Engineer: The target is the fungal protein mmf1, from Dothideomycetes, or possibly one domain of it: MIEGTVQDRTKQILQNLASVLEAAGSDMSRVIKVNIFLTDMGDFGAMNEVYDTFFTAPKPARTCVAVKSLPLGTDVEIECIASTDSPKL

The starting design is a 94-residue minibinder: DRPRRLIRVRGGRSNEPSGGSIRVEVFEDEPLNPPFQRLFDRILDALERQLGRPATIRSRPRQDPERDSLTITFEVRMANGEPVPRRIELLFLN

Folding the sequences together gives this model.
């Protein structure tokens, strides 16, 4: 398991997501859908406290589910769909 | 299901903890069309800068020209793990 709490890992994932989206010509406000995977649904509140700081209204559609395990022993993974402009040549 | 192809390794000169850079292993099913390739390269460059410490990132880009989209799956493997998004699908809208 990666060091820290589920809040720490959620924050890091979303910070990295924001950087990737910026590089793609997008941003967090252009996220359409988020899927969140937890190994323990008891972590939902902790994850959500951090999650809400990264998205403002209108928030993307979201699905959060519990799974038995995640790669590398982490307790949280996040994926998304976002829009962007066509890449410049 | 599809045969995997290691197209390139970026950043990694050494696996040593003290001197390591970010190693990026890219697995492409097919060569990306140039616009998708440039976007993917820019995204990897940004992620490498953001992480700032030794890590191995495995990523699989998949393009869908008919949907005008690029999907990138990440799997980070490293001594101390850096949480990255599991997958990002980018839809190109004019």
């Amino acid at each position: 398991m990666i060091e820290g709490t589920v809040q720490d890992r959620t924050k890091q994932i979303l910070q990295n997501l924001a950087s990737v989206l910026e590089a793609a010509g997008s941003d967090m406000s252009r996220v359409i859908k988020v899927n969140i995977f937890l190994t323990d649904m008891g972590d939902f509140g902790a994850m959500n406290e951090v999650y809400d700081t990264f998205f403002t209204a209108p928030k993307p559609a979201r699905t959060c589910v519990a799974v038995k395990s995640l790669p590398l022993g982490t307790d949280v993974e996040i994926e998304c769909i976002a829009s962007t402009d066509s890449p410049k040549l | 299901d599809r045969p995997r192809r290691l197209i390139r390794v970026r950043g990694g000169r050494s696996n040593e903890p003290s001197g390591g850079s970010i190693r990026v292993e890219v697995f492409e099913d097919e060569p990306l069309n140039p616009p998708f390739q440039r976007l993917f390269d820019r995204i990897l460059d940004a992620l490498e800068r953001q992480l700032g410490r030794p890590a191995t990132i495995r990523s699989r880009p998949r393009q869908d020209p008919e949907r005008d989209s690029l999907t990138i799956t990440f799997e980070v493997r490293m001594a101390n793990g850096e949480p990255v998004p599991r997958r990002i699908e980018l839809l190109f809208l004019n």

Where do they meet?

Analyst: The binder's last strand pairs with the target strand running from I78 to T84, while the binder's helix lies against the target helix carrying N16, V20 and A24. Every structure and binding outcome here is computed, not measured.

Engineer: What does the binder substitution L44K do?

Analyst: It is predicted to be strongly deleterious, leaving no reliable binding mode. L44 has no consistent target contact, so a lysine in this helix may instead disturb the binder's own packing.

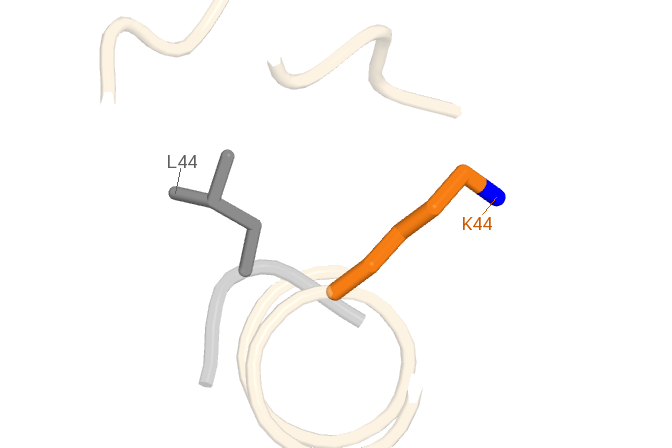
L44K, with no target residue near enough to draw; close-ups show old side chains in gray, new ones in orange and target residues in blue. Here and below, any dashes link polar atoms that lie close in one sampled model; the description keeps to bonds found in a majority of the models.

Engineer: And L47V with P83A?

Analyst: Computed binding drops sharply, and the placement becomes uncertain. Helix residue L47 rests on target V20, while loop residue P83 touches target I2, R9, Q12 and I13. Smaller side chains could loosen either patch.

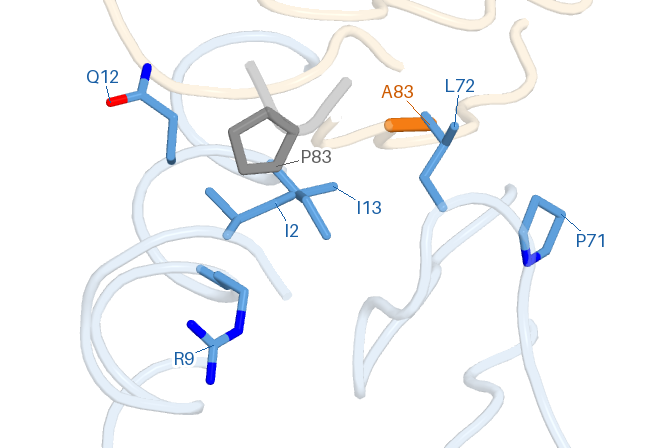
P83A overlaid on the earlier pose, near target I2, R9, Q12 and I13.

Engineer: What about R87E, in the pairing strand?

Analyst: It is predicted to impair binding severely. R87 forms a salt bridge with target E79, so glutamate plausibly turns attraction into repulsion. No dependable complex emerges.

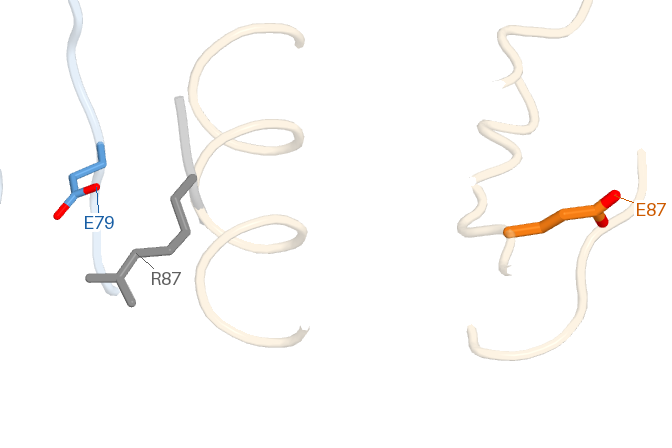
R87E overlaid on the earlier pose, beside target E79.

Engineer: How does L47P fare?

Analyst: Computed binding falls steeply, with no settled arrangement. Proline probably gives up leucine's reach to target V20, and it also tends to break helices.

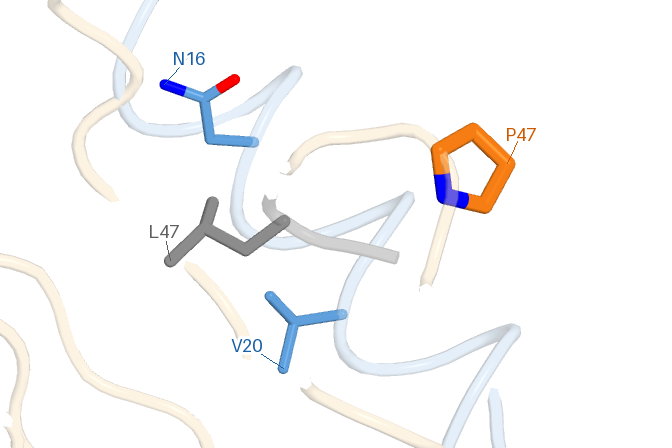
L47P overlaid on the earlier pose, with target N16 and V20.

Engineer: Next, R42Y and I43Y together?

Analyst: The pair is predicted to be highly deleterious. In the binder helix, R42 hydrogen-bonds to the backbone of target A23, and I43 sits against target V20 and A24. Two bulky rings may not fit there, though the mutant's position is too uncertain to tell.

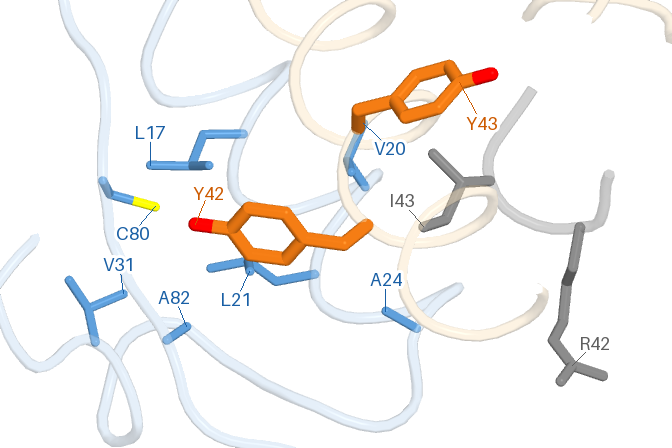
R42Y and I43Y overlaid on the earlier pose, near target L17, V20, L21 and A24.

Engineer: And R42L with L90Y?

Analyst: Computed binding again goes far down, without a trustworthy docking. Leucine cannot make R42's side-chain hydrogen bond, and tyrosine may crowd target A24, which strand residue L90 touches. Either could be responsible.

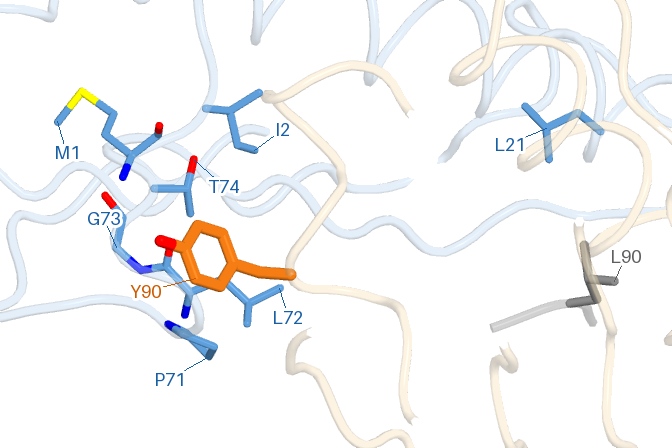
L90Y overlaid on the earlier pose, with target I2, L21, P71 and L72.

Engineer: What happens with R38E?

Analyst: It is predicted to impair binding, and the complex becomes ill-defined. Helix residue R38 leans on L89, the target's last residue. Glutamate is shorter and oppositely charged, so it may suit that chain end less well.

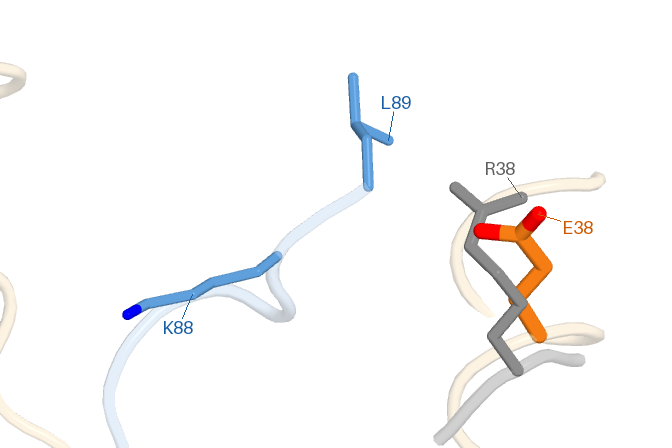
R38E overlaid on the earlier pose, by target K88 and L89.

Engineer: What of P35E plus L93S?

Analyst: Together they are predicted to be neutral, so the start remains the running best. Helix residue P35 only grazes target P87 and L89, while L93, just past the last strand, touches target S83 and bonds to the backbone of T84. Neither replacement keeps a consistent contact, suggesting this edge is forgiving.

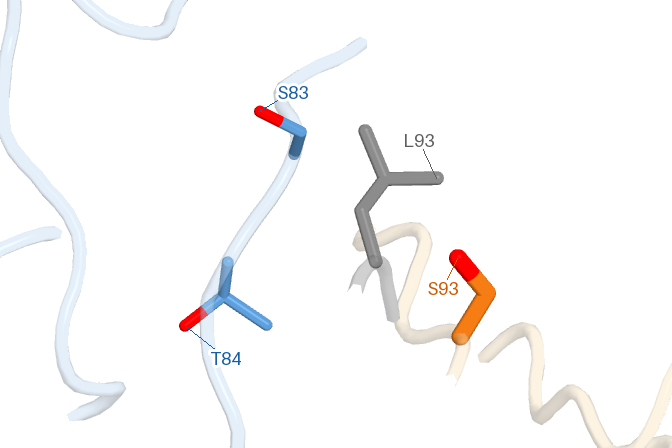
L93S with target S83 and T84.

Engineer: How about the binder's E89I?

Analyst: Computed binding goes down, and no clear binding mode survives. E89 makes backbone hydrogen bonds with target C80 and A82 and lies against I81. Isoleucine generally suits strands, so these contacts don't explain the loss.

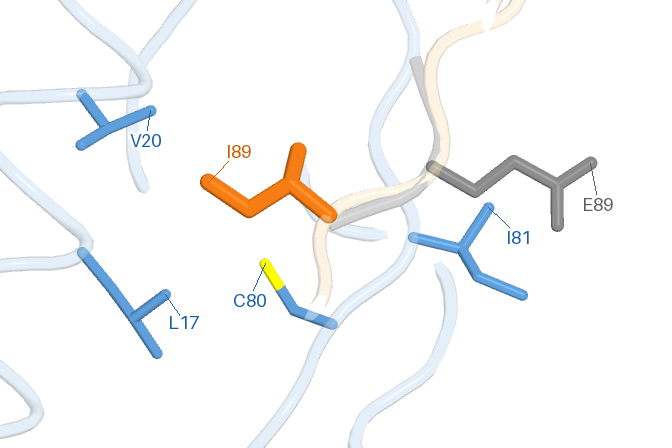
E89I with target L17, V20, C80 and I81.

Engineer: And L91V, further along that strand?

Analyst: It is predicted to be deleterious, with the placement in doubt. L91 pairs through its backbone with target A82 and T84 and covers I81, which the shorter valine may struggle to reach.

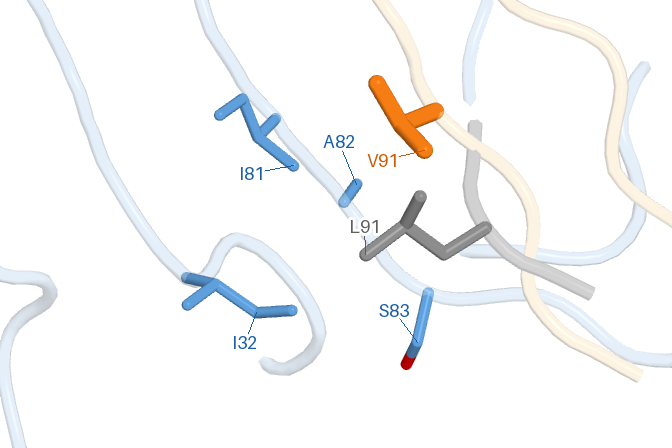
L91V overlaid on the earlier pose, near target I32, I81, A82 and S83.

Engineer: Back at binder position 89, what does E89L do?

Analyst: It is predicted to impair binding, leaving the complex unresolved. Two hydrophobic replacements now fall short beside target I81, so a polar side chain may help keep the strand in register.

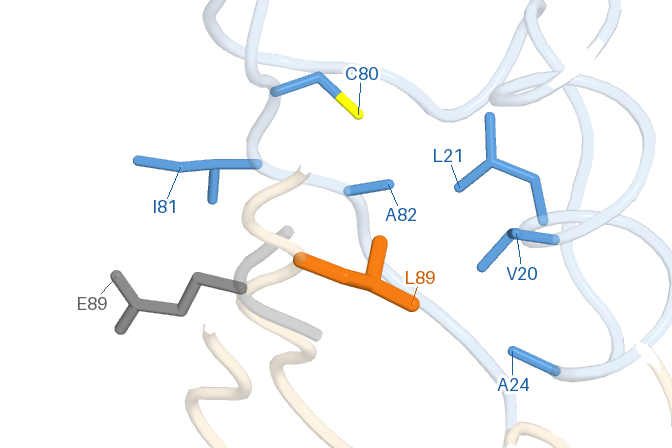
E89L with target V20, C80, I81 and A82.

Engineer: What about Q50D with E82A?

Analyst: Computed binding declines. Helix residue Q50 hydrogen-bonds to target N16 and S19, whereas aspartate keeps only the S19 bond. In the loop, alanine loses E82's bond to target Q12. Binder P83 also leaves target I2, R9 and I13, although binder V84 and R86 pick up I13. Neither substitution can be singled out.

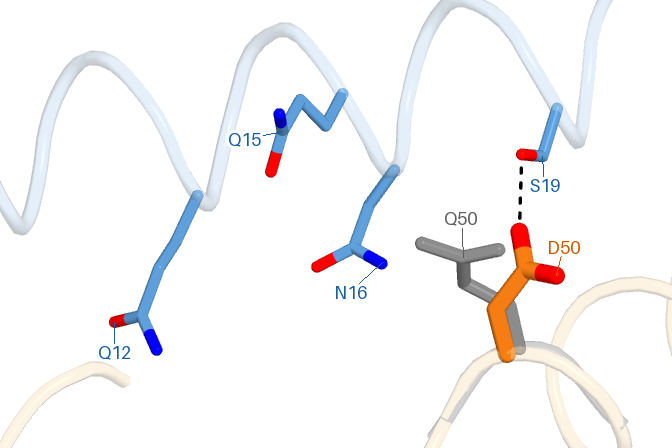
Q50D with target Q12, Q15, N16 and S19.

Engineer: And R77G?

Analyst: It is predicted to be strongly deleterious, with no reliable docking. R77, on the binder's fourth strand, rests against target L72. Glycine removes that side chain and may also destabilize the strand.

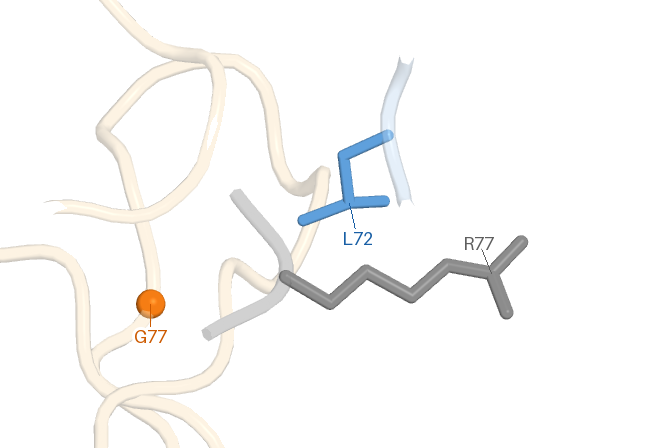
R77G overlaid on the earlier pose, next to target L72.

Engineer: What does E82M do?

Analyst: It is predicted to improve binding greatly, and this mutant becomes the running best. The contacts don't explain why: methionine gives up the hydrogen bond to target Q12 and only brushes I2 and N16, while binder P83 loses target R9. Perhaps the loop settles better with a long, uncharged side chain.

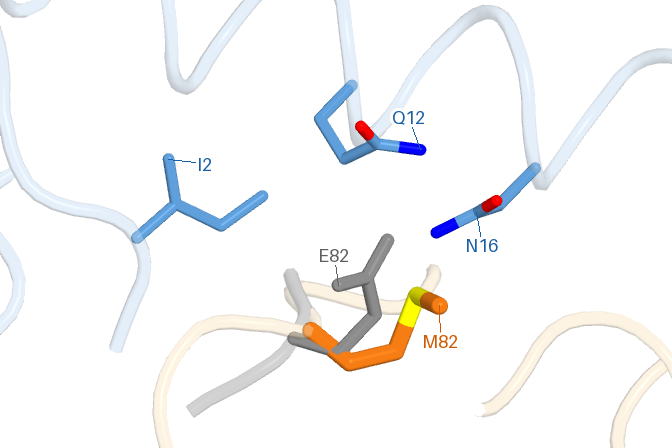
E82M with target I2, Q12 and N16.

Engineer: With M82 in place, how do R87I and F92M fare?

Analyst: Computed binding plunges, and the placement is uncertain. Isoleucine cannot form R87's salt bridge with target E79, and methionine replaces the ring that lies on target T84 and S86. Both losses could matter.

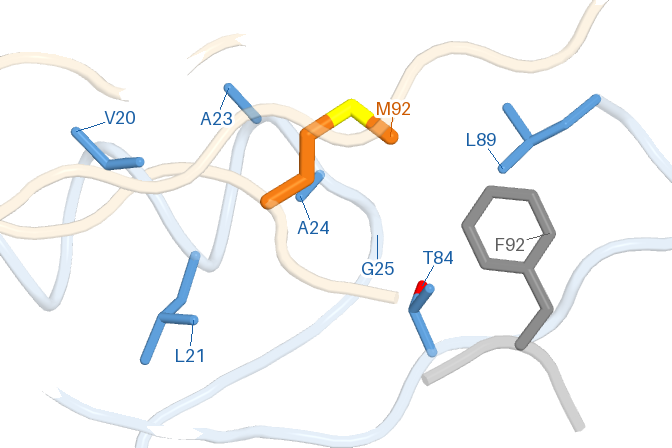
F92M overlaid on the earlier pose, near target V20, A24, T84 and L89.

Engineer: And R38V?

Analyst: It is predicted to impair binding severely. In the running best, R38 hydrogen-bonds to the backbone of target L89. Valine makes no lasting contact, and the binder sits differently. As with glutamate, losing arginine's length and hydrogen-bond donors may be the cause.

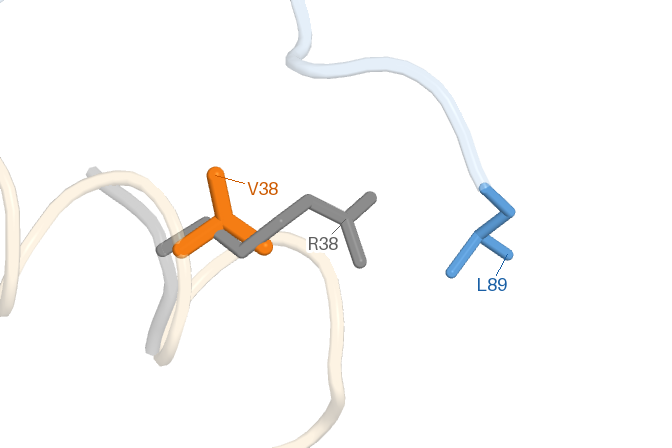
R38V with target L89.

Engineer: What about R86F with L91R?

Analyst: The pair is predicted to be highly beneficial and becomes the running best. R86 forms salt bridges with target E77 and E79, whereas phenylalanine lies against the target helix at I13, N16, L17 and V20. R91 keeps leucine's backbone bonds and its contact with target I81. Elsewhere, binder E75 gains target P71 and L72, while binder P83 loses Q12 and N16. Burying a ring on a largely hydrophobic patch is a plausible explanation, but neither substitution appears alone.

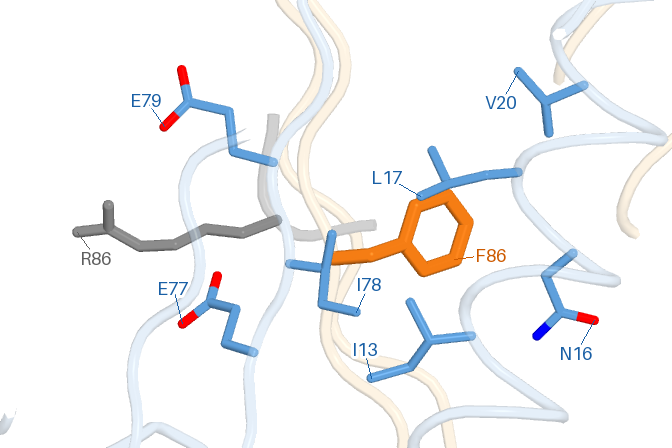
R86F with target I13, N16, L17, V20, E77 and E79.

Engineer: What does T73R do on that background?

Analyst: It is predicted to be neutral and is not carried forward. Neither side chain at this fourth-strand position consistently reaches the target. Binder P35 and F36 gain contacts with the target's tail, while binder R87 loses its salt bridge to E79, so that bridge may not be indispensable.

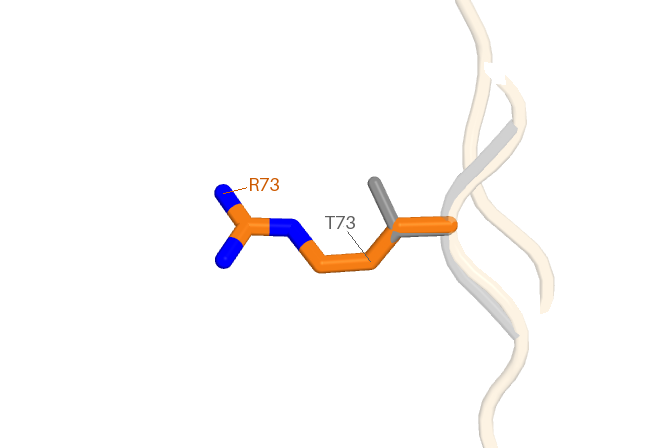
T73R, with no target residue close enough to show.

Engineer: And Q50L?

Analyst: Computed binding goes down. Leucine touches target N16 but loses glutamine's hydrogen bond to S19, and new tail contacts from binder P35 and F36 evidently don't compensate. Given the earlier aspartate mutant, this spot may need both length and polarity.

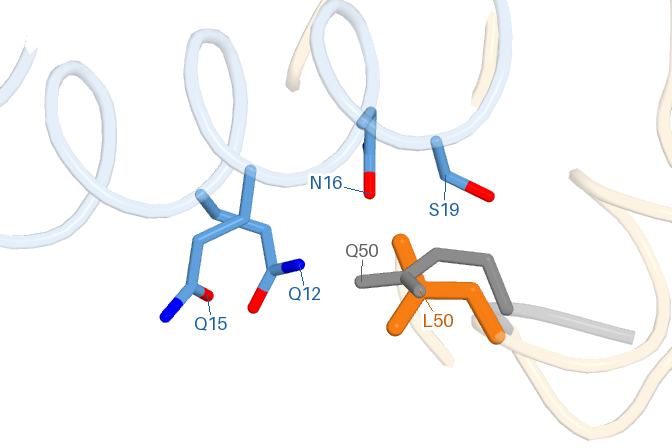
Q50L with target Q12, Q15, N16 and S19.

Engineer: Which design is best overall?

Analyst: The one carrying E82M, R86F and L91R: DRPRRLIRVRGGRSNEPSGGSIRVEVFEDEPLNPPFQRLFDRILDALERQLGRPATIRSRPRQDPERDSLTITFEVRMANGMPVPFRIELRFLN

It is predicted to bind far better than the start, with a confidently modelled interface. Here M82 lies against target E3, D8, R9 and Q12.

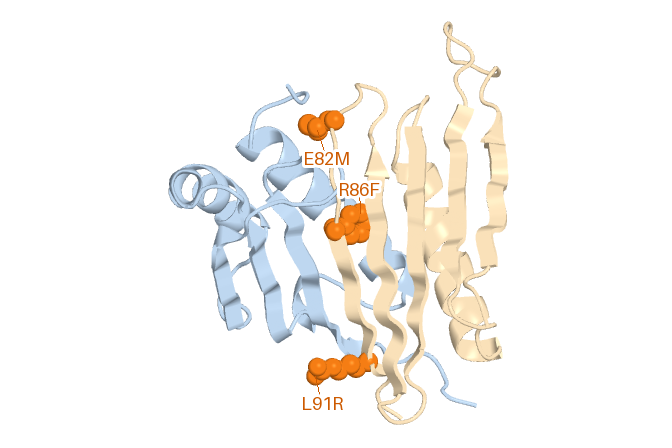
The final complex, with the target in pale blue, the binder in pale orange and the changed side chains as orange spheres.

Engineer: So what does this target want from a binder?

Analyst: The predictions favor a strand that pairs with target I78 to T84, alongside hydrophobic cover for the target helix. Binder F86 and I88 cover target L17 and V20, while L39, I43, L47 and L90 meet V20 or A24. Around that core, they favor methionine at binder position 82, glutamine at 50 near target S19, arginine at 87 facing target E79, and glutamate at 89. Position 91 seems to need a side chain long enough to span target I81. Arginines 38 and 77 are worth keeping, although their contributions are less clear in the final complex. Positions 35, 73 and 93 appear tolerant.

The predictions argue against a negative charge at 87, isoleucine or leucine at 89, lysine at 44, proline at 47 and glycine at 77. Large rings at 43 and 90 are also suspect, though each appears only alongside another substitution.